The starting design is a 114-residue nanobody set against 2-C-methyl-D-erythritol 4-phosphate cytidylyltransferase from Alginatibacterium sediminis, where it sits across a helix and the neighbouring loops. Every structure and outcome here is computed, and none has been tested at the bench.

Target sequence: MTLISFTAVIPAAGIGQRMQSKQAKQYMQLQGKSVLEHTLAVFDTHPLVSEIIVVVSPNDVEFEKMAVQLSTPLKTVLGGDERYDSVLAGLKSLPSHRWVLIHDAARPCLRTSDITRLIDSLEHFKHGAILASKVRDTMKRGDFEARIETTVERNQLWHAQTPQLFKSELLTEAIESALAAGIGLTDEAQAMEFAGYAVGLVEGHDDNLKITRPNDLALAQFYLDNQLGNKHA

Starting nanobody: QVQLVESGGGLVQAEGSLRLSCLVSGDTFDTFLVGWYRQAPGKQREFVARIFPGGYIDYADSVRGRFTISKDNSKKTLYLQMGSLQPEDTAVYYCRLPGLERYWGQGTQVTVSS

Predicted structure:
């Protein structure tokens, strides 16, 4: 194989939050475009990304209204109740062997150069890797009553980010096995870890935030402005 | 490329046993998921059992407790010990390393008579 291409899989079904929200976070407006539109544009511009899969809720009425115009082929797939259901739906819509970049719909500040660095890391991390940032603050483990249980040593601790880059068939089987074992998955890397694969960490940027709260929109705006200023500098 | 050669199938009476083997060529045997899959007449292929690189073993519910998967890294051989066989276990059995280029060889036929 002399040419490798990648598929972006964007779970956008609003997992676990859709029932109580007026609008899913990925459809909130940022600089005149939805958060999701910003996120999709990052993959649309990357030369090695040949396909984009957006996984939407069966009740989603917002995606079609956006009428996105991308150069990279895009299709939608219906997701399920949980993040892992939506990720599985996206994975199962693909041919059996594909490198996939799983990315949060609400991370609009991802830099295209970090996608390149993640892909390049496959030279060292044969079974895949994720973007991550090193923990800088002291970390505490709390109990159910919000008391400190212990301080967690922060050396070698990382905040996991997305994209997370894996082979689709390996990830599919890892997720299915973890679920059968009763593992509560929080990200795709955790399934691969459970399966015993070595997963790489690739240092990303702190501005690759996930929008989860109203204040995050203002921060995302600041980061996008700063990224544009760097291009103009 | 990886080559996979299944063997050990045959005709067996219900409640009987068989041991399937799969010789795997190439350098990937230790580093990839390896597993057994099967396809009964008129049905889609289905997962039977698999071993992950970390040693975790997973079975389909329909075979749990009756089948045992194992591997011998020095011989590059994957095994499936099938016990308490039933007519619904009748299928062509395939070994695979998911995540690589799909290779579905001839497989090995297992037929369980009542």
């Amino acid at each position: 194989m002399t040419l490798i291409s990648f598929t972006a899989v964007i779970p956008a079904a609003g997992i676990g939050q859709r029932m109580q929200s007026k609008q899913a976070k990925q459809y909130m407006q940022l600089q005149g475009k939805s958060v999701l539109e910003h996120t999709l544009a990052v993959f649309d511009t990357h030369p090695l990304v040949s396909e984009i899969i957006v996984v939407v809720s069966p009740n989603d009425v917002e995606f079609e209204k956006m009428a996105v115009q991308l150069s990279t082929p895009l299709k939608t797939v219906l997701g399920g109740d949980e993040r892992y259901d939506s990720v599985l739906a996206g994975l199962k819509s693909l041919p059996s062997h594909r490198w996939v970049l799983i990315h949060d719909a609400a991370r609009p500040c991802l830099r295209t150069s970090d996608i390149t660095r993640l892909i390049d890391s496959l030279e060292h991390f044969k079974h895949g890797a994720i973007l991550a940032s090193k923990v800088r603050d002291t970390m505490k483990r709390g109990d159910f009553e919000a008391r400190i249980e212990t301080t967690v040593e922060r050396n070698q601790l990382w905040h996991a980010q997305t994209p997370q880059l894996f082979k689709s068939e390996l990830l599919t089987e890892a997720i299915e096995s973890a679920l059968a074992a009763g593992i509560g998955l929080t990200d795709e890397a955790q399934a691969m870890e459970f399966a015993g694969y070595a997963v790489g960490l690739v240092e990303g940027h702190d501005d690759n935030l996930k929008i989860t709260r109203p204040n995050d929109l203002a921060l995302a705006q600041f980061y996008l402005d700063n990224q544009l200023g760097n291009k103009h500098a | 490329q990886v080559q996979l050669v299944e063997s050990g199938g045959g005709l067996v009476q219900a409640e009987g046993s068989l041991r399937l083997s799969c010789l795997v060529s190439g350098d990937t045997f230790d580093t990839f998921l390896v597993g057994w899959y099967r396809q009964a007449p008129g049905k889609q292929r289905e997962f039977v059992a698999r071993i992950f690189p970390g040693g975790y073993i997973d079975y389909a519910d329909s075979v749990r407790g009756r089948f045992t998967i194992s591997k011998d890294n020095s011989k590059k051989t994957l095994y499936l010990q099938m016990g308490s066989l039933q007519p619904e276990d009748t299928a062509v059995y395939y070994c695979r390393l998911p995540g690589l280029e799909r290779y579905w060889g001839q497989g090995t036929q297992v037929t369980v008579s009542s």

Numbering runs sequentially along each chain, with no antibody scheme. The target's helix presents two acids, Glu169 and Glu173, which form salt bridges with the binder's Arg96 and Arg50 respectively. CDR1 lies against target His127 and Leu170, CDR2 covers Ser177, Phe194, Ala195 and Tyr197, and CDR3 reaches His97 and Lys167. Each trial makes one or more swaps in the template, meaning the best design so far.

The first trial is P98N, at a CDR3 proline resting on target Glu169 and Glu173. The predicted outcome for binding is an improvement, and the swap enters the template. Asn98 lies against Leu170 and hydrogen-bonds to Glu173, which also gains a salt bridge from binder Arg96. An amide probably suits this acidic patch because it can donate hydrogen bonds, as proline cannot.

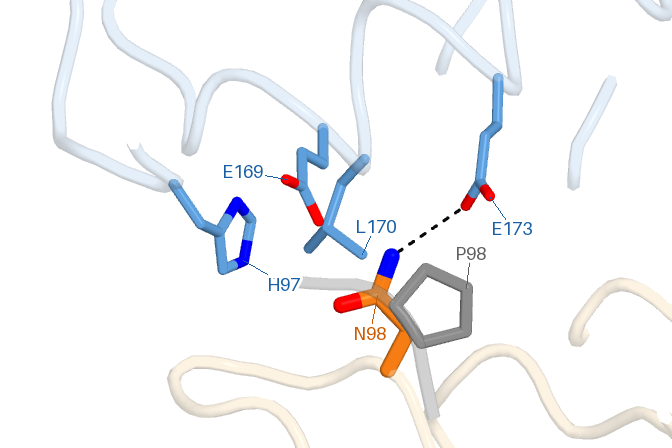
P98N beside target Glu169, Leu170 and Glu173, with the old side chain gray, the new one orange and target residues blue. The close-ups each come from a single predicted structure, whose polar contacts are dashed; some don't hold up in repeat predictions, and the text doesn't count them.

Trial 2 pairs T31S with G54S. Binder Thr31 grazes target His127, while Gly54 bonds backbone to backbone with Ala195. Modelled binding after these swaps is improved, so both are kept. Ser31 makes only light contact, but Ser54 adds hydrogen bonds to the target backbone at Phe194 and Ala195. That hydroxyl is a plausible contributor, though neither swap is tested alone.

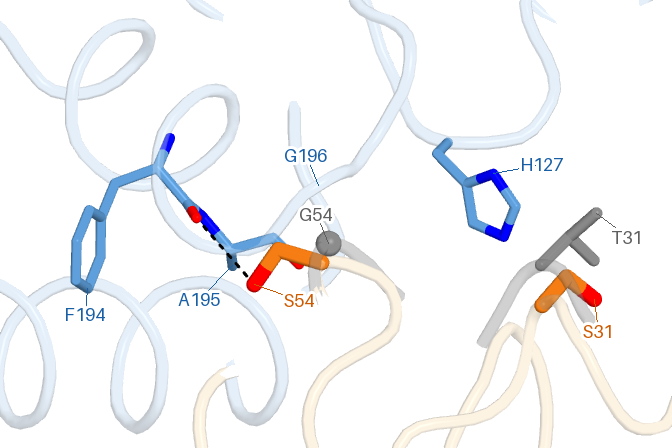
G54S and T31S with target His127, Phe194 and Ala195.

Trial 3 is L100Y. This CDR3 leucine leans on target Trp99 and Lys126, and its backbone bonds to Lys167. The prediction marks the swap as strongly affinity-reducing, and the template stands. The variant finds no reliable placement, perhaps because a long, rigid phenol fits here less comfortably than leucine.

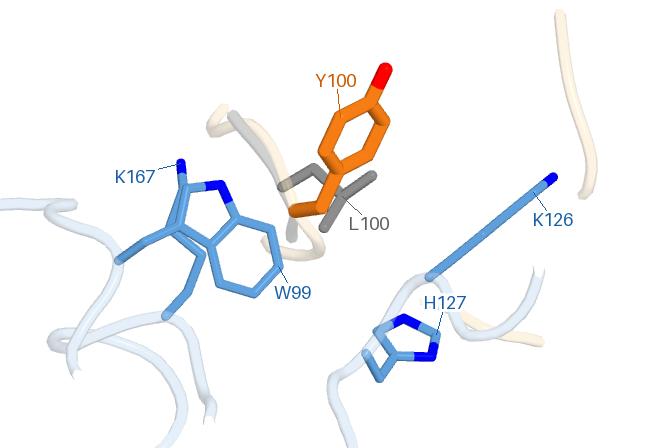
L100Y with target Trp99, Lys126 and Lys167.

Trial 4 combines S54P and G99A. Binder Ser54 holds the target backbone at Phe194 and Ala195, and the backbone of Gly99 bonds to target His97. There is reason to expect much weaker binding, so neither is kept. No convincing complex emerges. Proline lacks both serine's hydroxyl and a backbone NH, and alanine might strain the CDR3 turn, so either could be responsible.

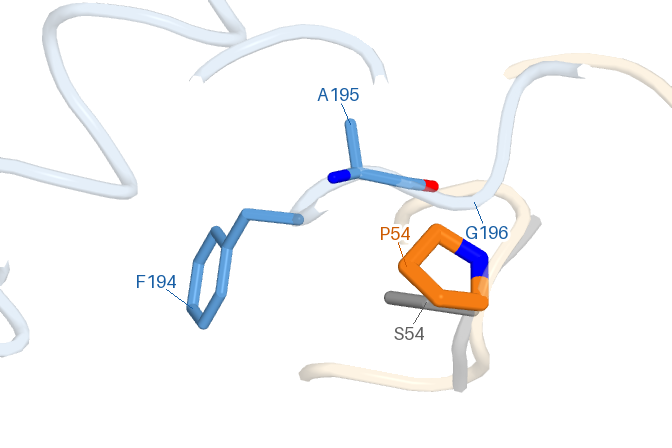
S54P laid onto the template's pose, near target Phe194, Ala195 and Gly196.

Trial 5 makes S54A, Y56N, N98D and L100F. In the template, Ser54 bonds to target Phe194 and Ala195, and Tyr56 covers Ser177, Ala181 and Phe194. Binder Asn98 now bonds to His97 and Glu169, while Leu100 rests on Trp99 and Lys126. The computed outcome is a decline in binding, and the set is dropped. Phe100 keeps leucine's contacts, but Ala54 loses the hydroxyl bonds and Asn56 hardly reaches the target. Asp98 gives up its hydrogen bonds and brings negative charge to an acidic helix. Any of these may contribute.

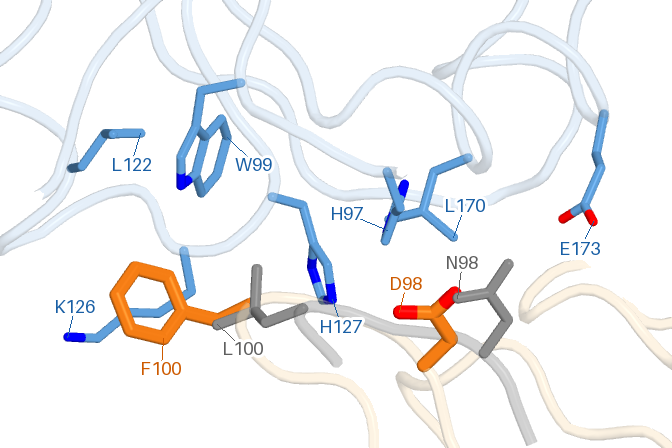
L100F and N98D with target Trp99, Lys126, Leu170 and Glu173.

Trial 6 tries F32Y and P53K. Binder Phe32 has no lasting contact at this stage, and Pro53 sits against target Tyr197. Predicted binding after the pair is sharply reduced, leaving the template unchanged. The variant cannot be placed with confidence, and the sparse earlier contacts do not explain so large a drop.

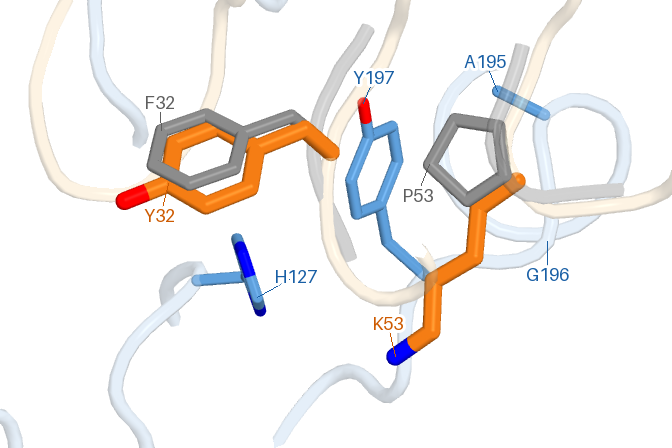
P53K and F32Y with target His127, Gly196 and Tyr197.

Trial 7 brings S31P, P53V, Y56N and R96Y. Binder Ser31 brushes target His127 and Tyr197, Pro53 meets Tyr197, Tyr56 lies over Ser177, Ala181 and Phe194, and Arg96 pairs with Glu173. The set is predicted to be strongly affinity-reducing and is discarded. There is no dependable structure to inspect, but removing a salt bridge and an aromatic contact together is plausibly costly.

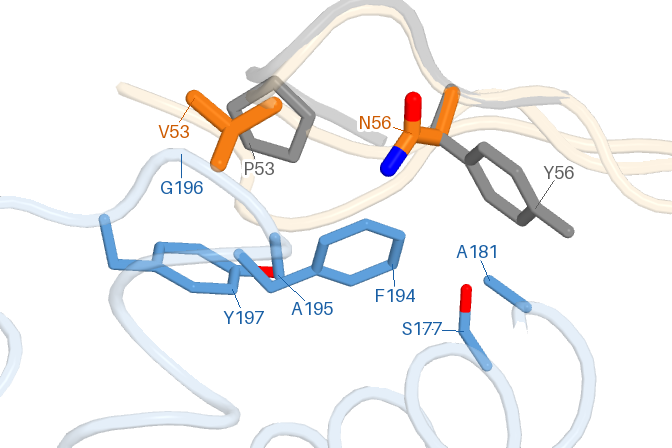
P53V and Y56N overlaid on the template's pose, with target Ser177, Phe194 and Tyr197.

Trial 8 consists of S31I, P53K, R96Y and N98R. The first two positions border target Tyr197, while binder Arg96 pairs with Glu173 and Asn98 bonds to His97 and Glu169. We can expect far weaker binding, and the template stays. The binding geometry is unresolved. Disturbing the polar network around the target's acids may be the cause, and if so, an arginine at 98 does not make up for it.

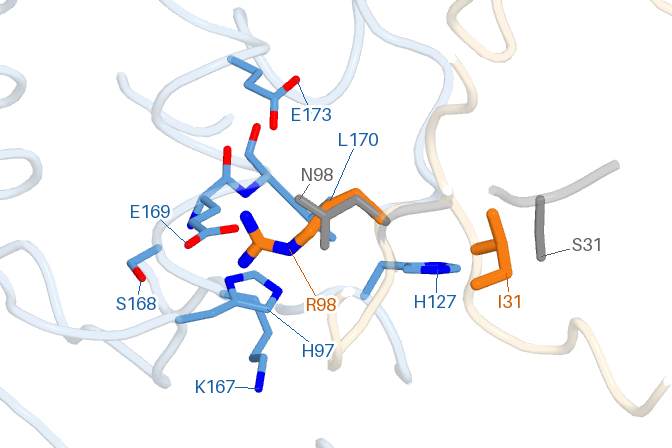
N98R and S31I laid onto the template's pose, with target His97, His127, Glu169 and Glu173.

Trial 9 makes S31D, F32Y, P53K and R102D. Binder Ser31 skims target His127 and Tyr197, Phe32 has no regular partner, Pro53 touches Tyr197, and Arg102 forms a salt bridge with Glu169. The modelled outcome for binding is an improvement, and all four join the template.

Asp31 now forms a salt bridge with target Lys126, rests on His127 and makes a backbone hydrogen bond to Tyr197. Lys53 lies along Gly196 and Tyr197 and bonds backbone to backbone with Ala195, while Tyr32 only grazes Tyr197. Asp102 meets His97 but sits close to the like charge of Glu169. Elsewhere, binder Asp58 gains a bond to Ser177. Since F32Y and P53K fared badly as a pair, the difference lies with one or both aspartates, perhaps through the new charge pair at Lys126.

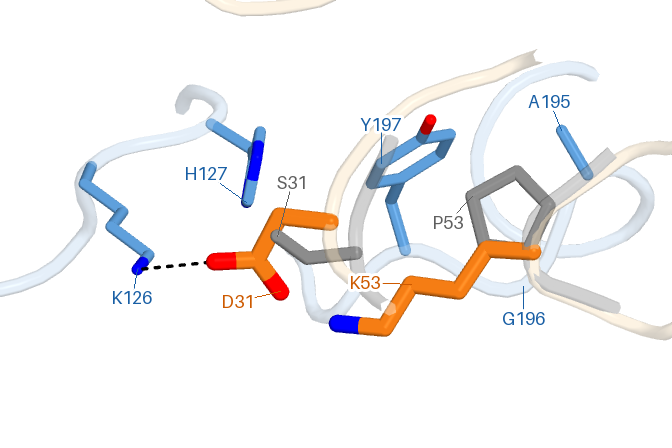
P53K and S31D with target Lys126, His127, Ala195 and Tyr197.

Trial 10 couples R96Q with L100Y. In the new template, Arg96 bridges target Glu169 and Glu173, and Leu100 nestles against Trp99, Lys126 and His127. Computed binding after these swaps is greatly reduced, and both are left behind. No trustworthy arrangement appears. Glutamine removes a charge facing two acids, though the tyrosine could also account for the loss.

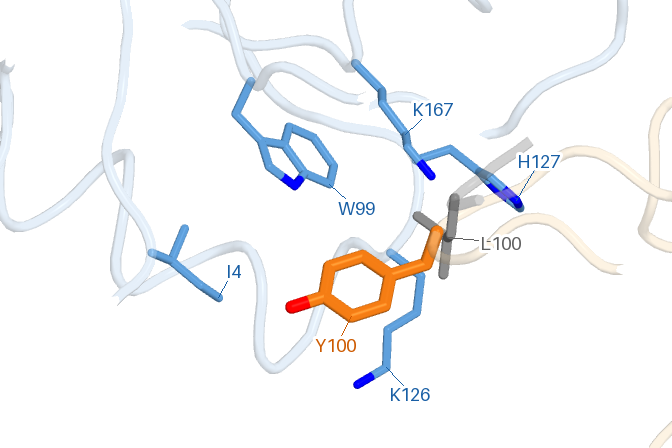
L100Y among target Ile4, Trp99, Lys126 and His127.

Trial 11 joins Y56N to L100Y. Binder Tyr56 rests on target Ala181 and Phe194, and Leu100 on Trp99, Lys126 and His127. The prediction labels the pair strongly affinity-reducing, so the template holds. Asn56 bonds to the backbone of Phe194, and Tyr100 keeps leucine's partners except His127. Binder Asp31 loses its salt bridge and Asn98 its bonds to Leu170 and Glu173, suggesting a disturbance that spreads beyond the swapped sites.

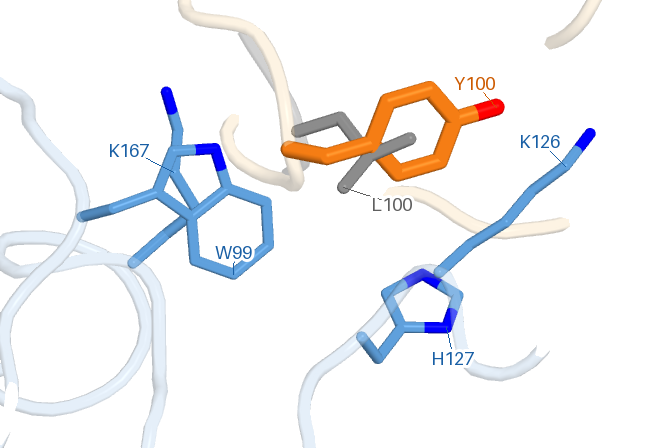
L100Y near target Trp99, Lys126 and His127.

Trial 12 applies R50N, F52L, S54E and N98A. Binder Arg50 pairs with target Glu173 and Glu176, and Phe52 spans Glu173, Ala174, Ser177 and Ala195. Ser54 bonds to Phe194 and Ala195, and Asn98 to Glu169, Leu170 and Glu173. There is reason to expect binding to be much weaker, and nothing is carried forward. The nanobody has no clear position on the target, plausibly because it sheds several grips on the helix while becoming more negative opposite an acidic surface.

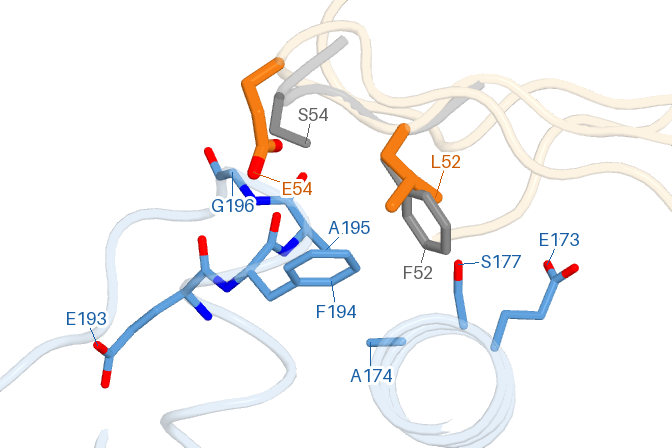
F52L and S54E overlaid on the template's pose, with target Glu173, Ser177, Phe194 and Ala195.

Trial 13 makes L100Y alone in the current template, replacing the leucine that touches target Trp99, Lys126 and His127. The predicted outcome is a steep decline in binding, so leucine stays. Tyr100 still meets Trp99 and Lys126 and keeps the backbone bond to Lys167, losing only His127. That small change does not fully explain the drop, but tyrosine alone has now fared poorly in two templates, which suggests a mismatch of shape or polarity.

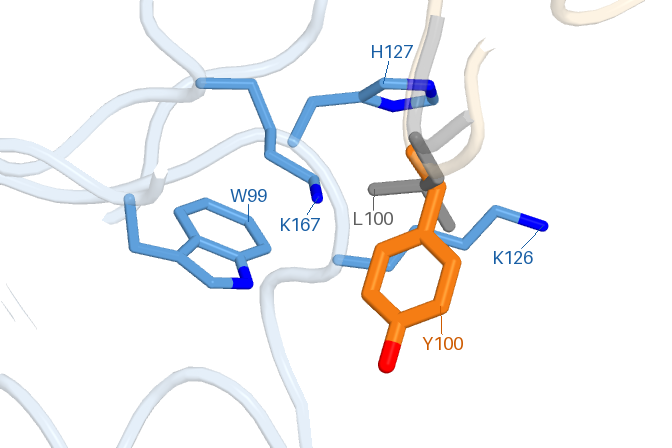
L100Y with target Trp99, Lys126, His127 and Lys167.

Trial 14 introduces L33V, S54Y, G99Y and E101L. Binder Leu33 presses on target Leu170 and Glu173, Ser54 bonds to Phe194 and Ala195, and Gly99 bonds to His97, which Glu101 just brushes. Expected binding after these swaps is heavily reduced, and the set is dropped. No credible complex forms in the prediction. Large rings at two small, close-fitting positions may cause crowding, though the effects cannot be separated.

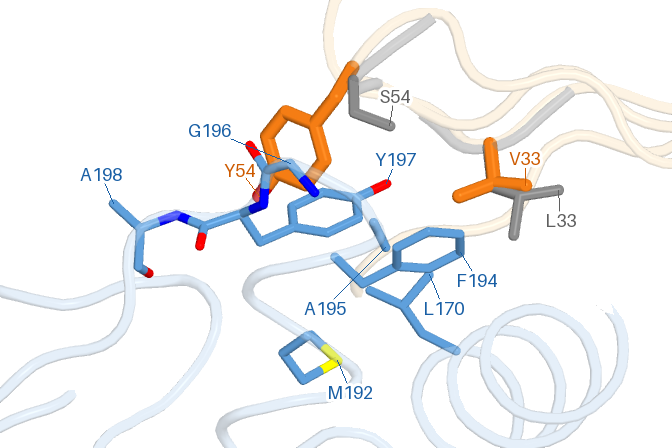
S54Y and L33V laid onto the template's pose, with target Leu170, Phe194, Ala195 and Tyr197.

Trial 15 is R96Q, at the binder arginine that pairs with target Glu169 and Glu173. The swap is computed to be strongly affinity-reducing, and arginine is retained. The variant's placement is uncertain, but the loss belongs to this one position. Neutral, shorter glutamine probably cannot stand in for a positive charge shared between two acids.

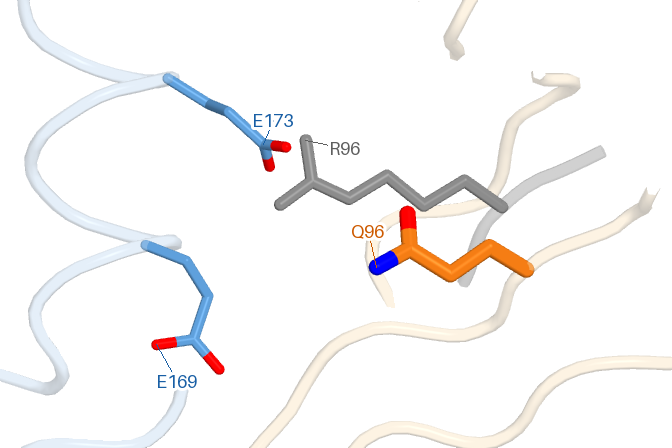
R96Q with target Glu169 and Glu173.

The best design overall comes from trial 9 and carries T31D, F32Y, P53K, G54S, P98N and R102D relative to the start. It is predicted to bind far better than the starting nanobody, with moderate confidence in the modelled interface.

Final nanobody: QVQLVESGGGLVQAEGSLRLSCLVSGDTFDDYLVGWYRQAPGKQREFVARIFKSGYIDYADSVRGRFTISKDNSKKTLYLQMGSLQPEDTAVYYCRLNGLEDYWGQGTQVTVSS

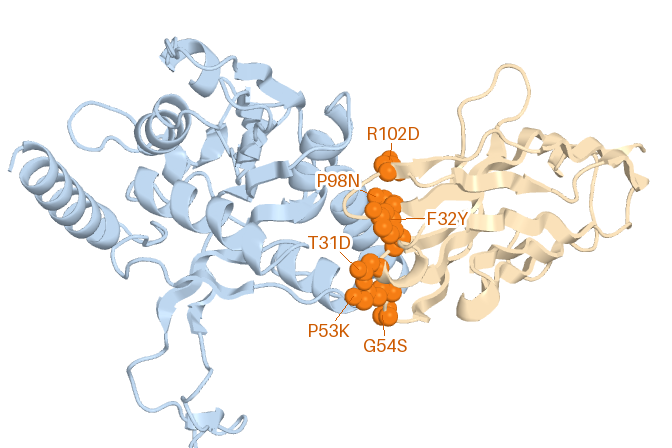
The whole final complex, with the target pale blue, the binder pale orange and side chains that differ from the start as orange spheres.

The predictions favor a binder that meets the target's acidic helix with positive charge and hydrogen-bond donors. Binder Arg96 and Asn98 have the support of single swaps, while Arg50 and framework Tyr37 complete the network around Glu173. Hydrophobic side chains flank this centre: binder Leu33 and Phe52 on the helix, Tyr56 on Phe194, and Leu100 against Trp99. At the edges, on evidence from combined swaps, the predictions favor a small hydroxyl at binder position 54 for the target's exposed backbone and an acid at 31 facing Lys126. They argue most clearly against tyrosine at 100 and losing the arginine at 96, and more tentatively against bulk at 54 or 99 and stripping polar contacts from 50 or 98.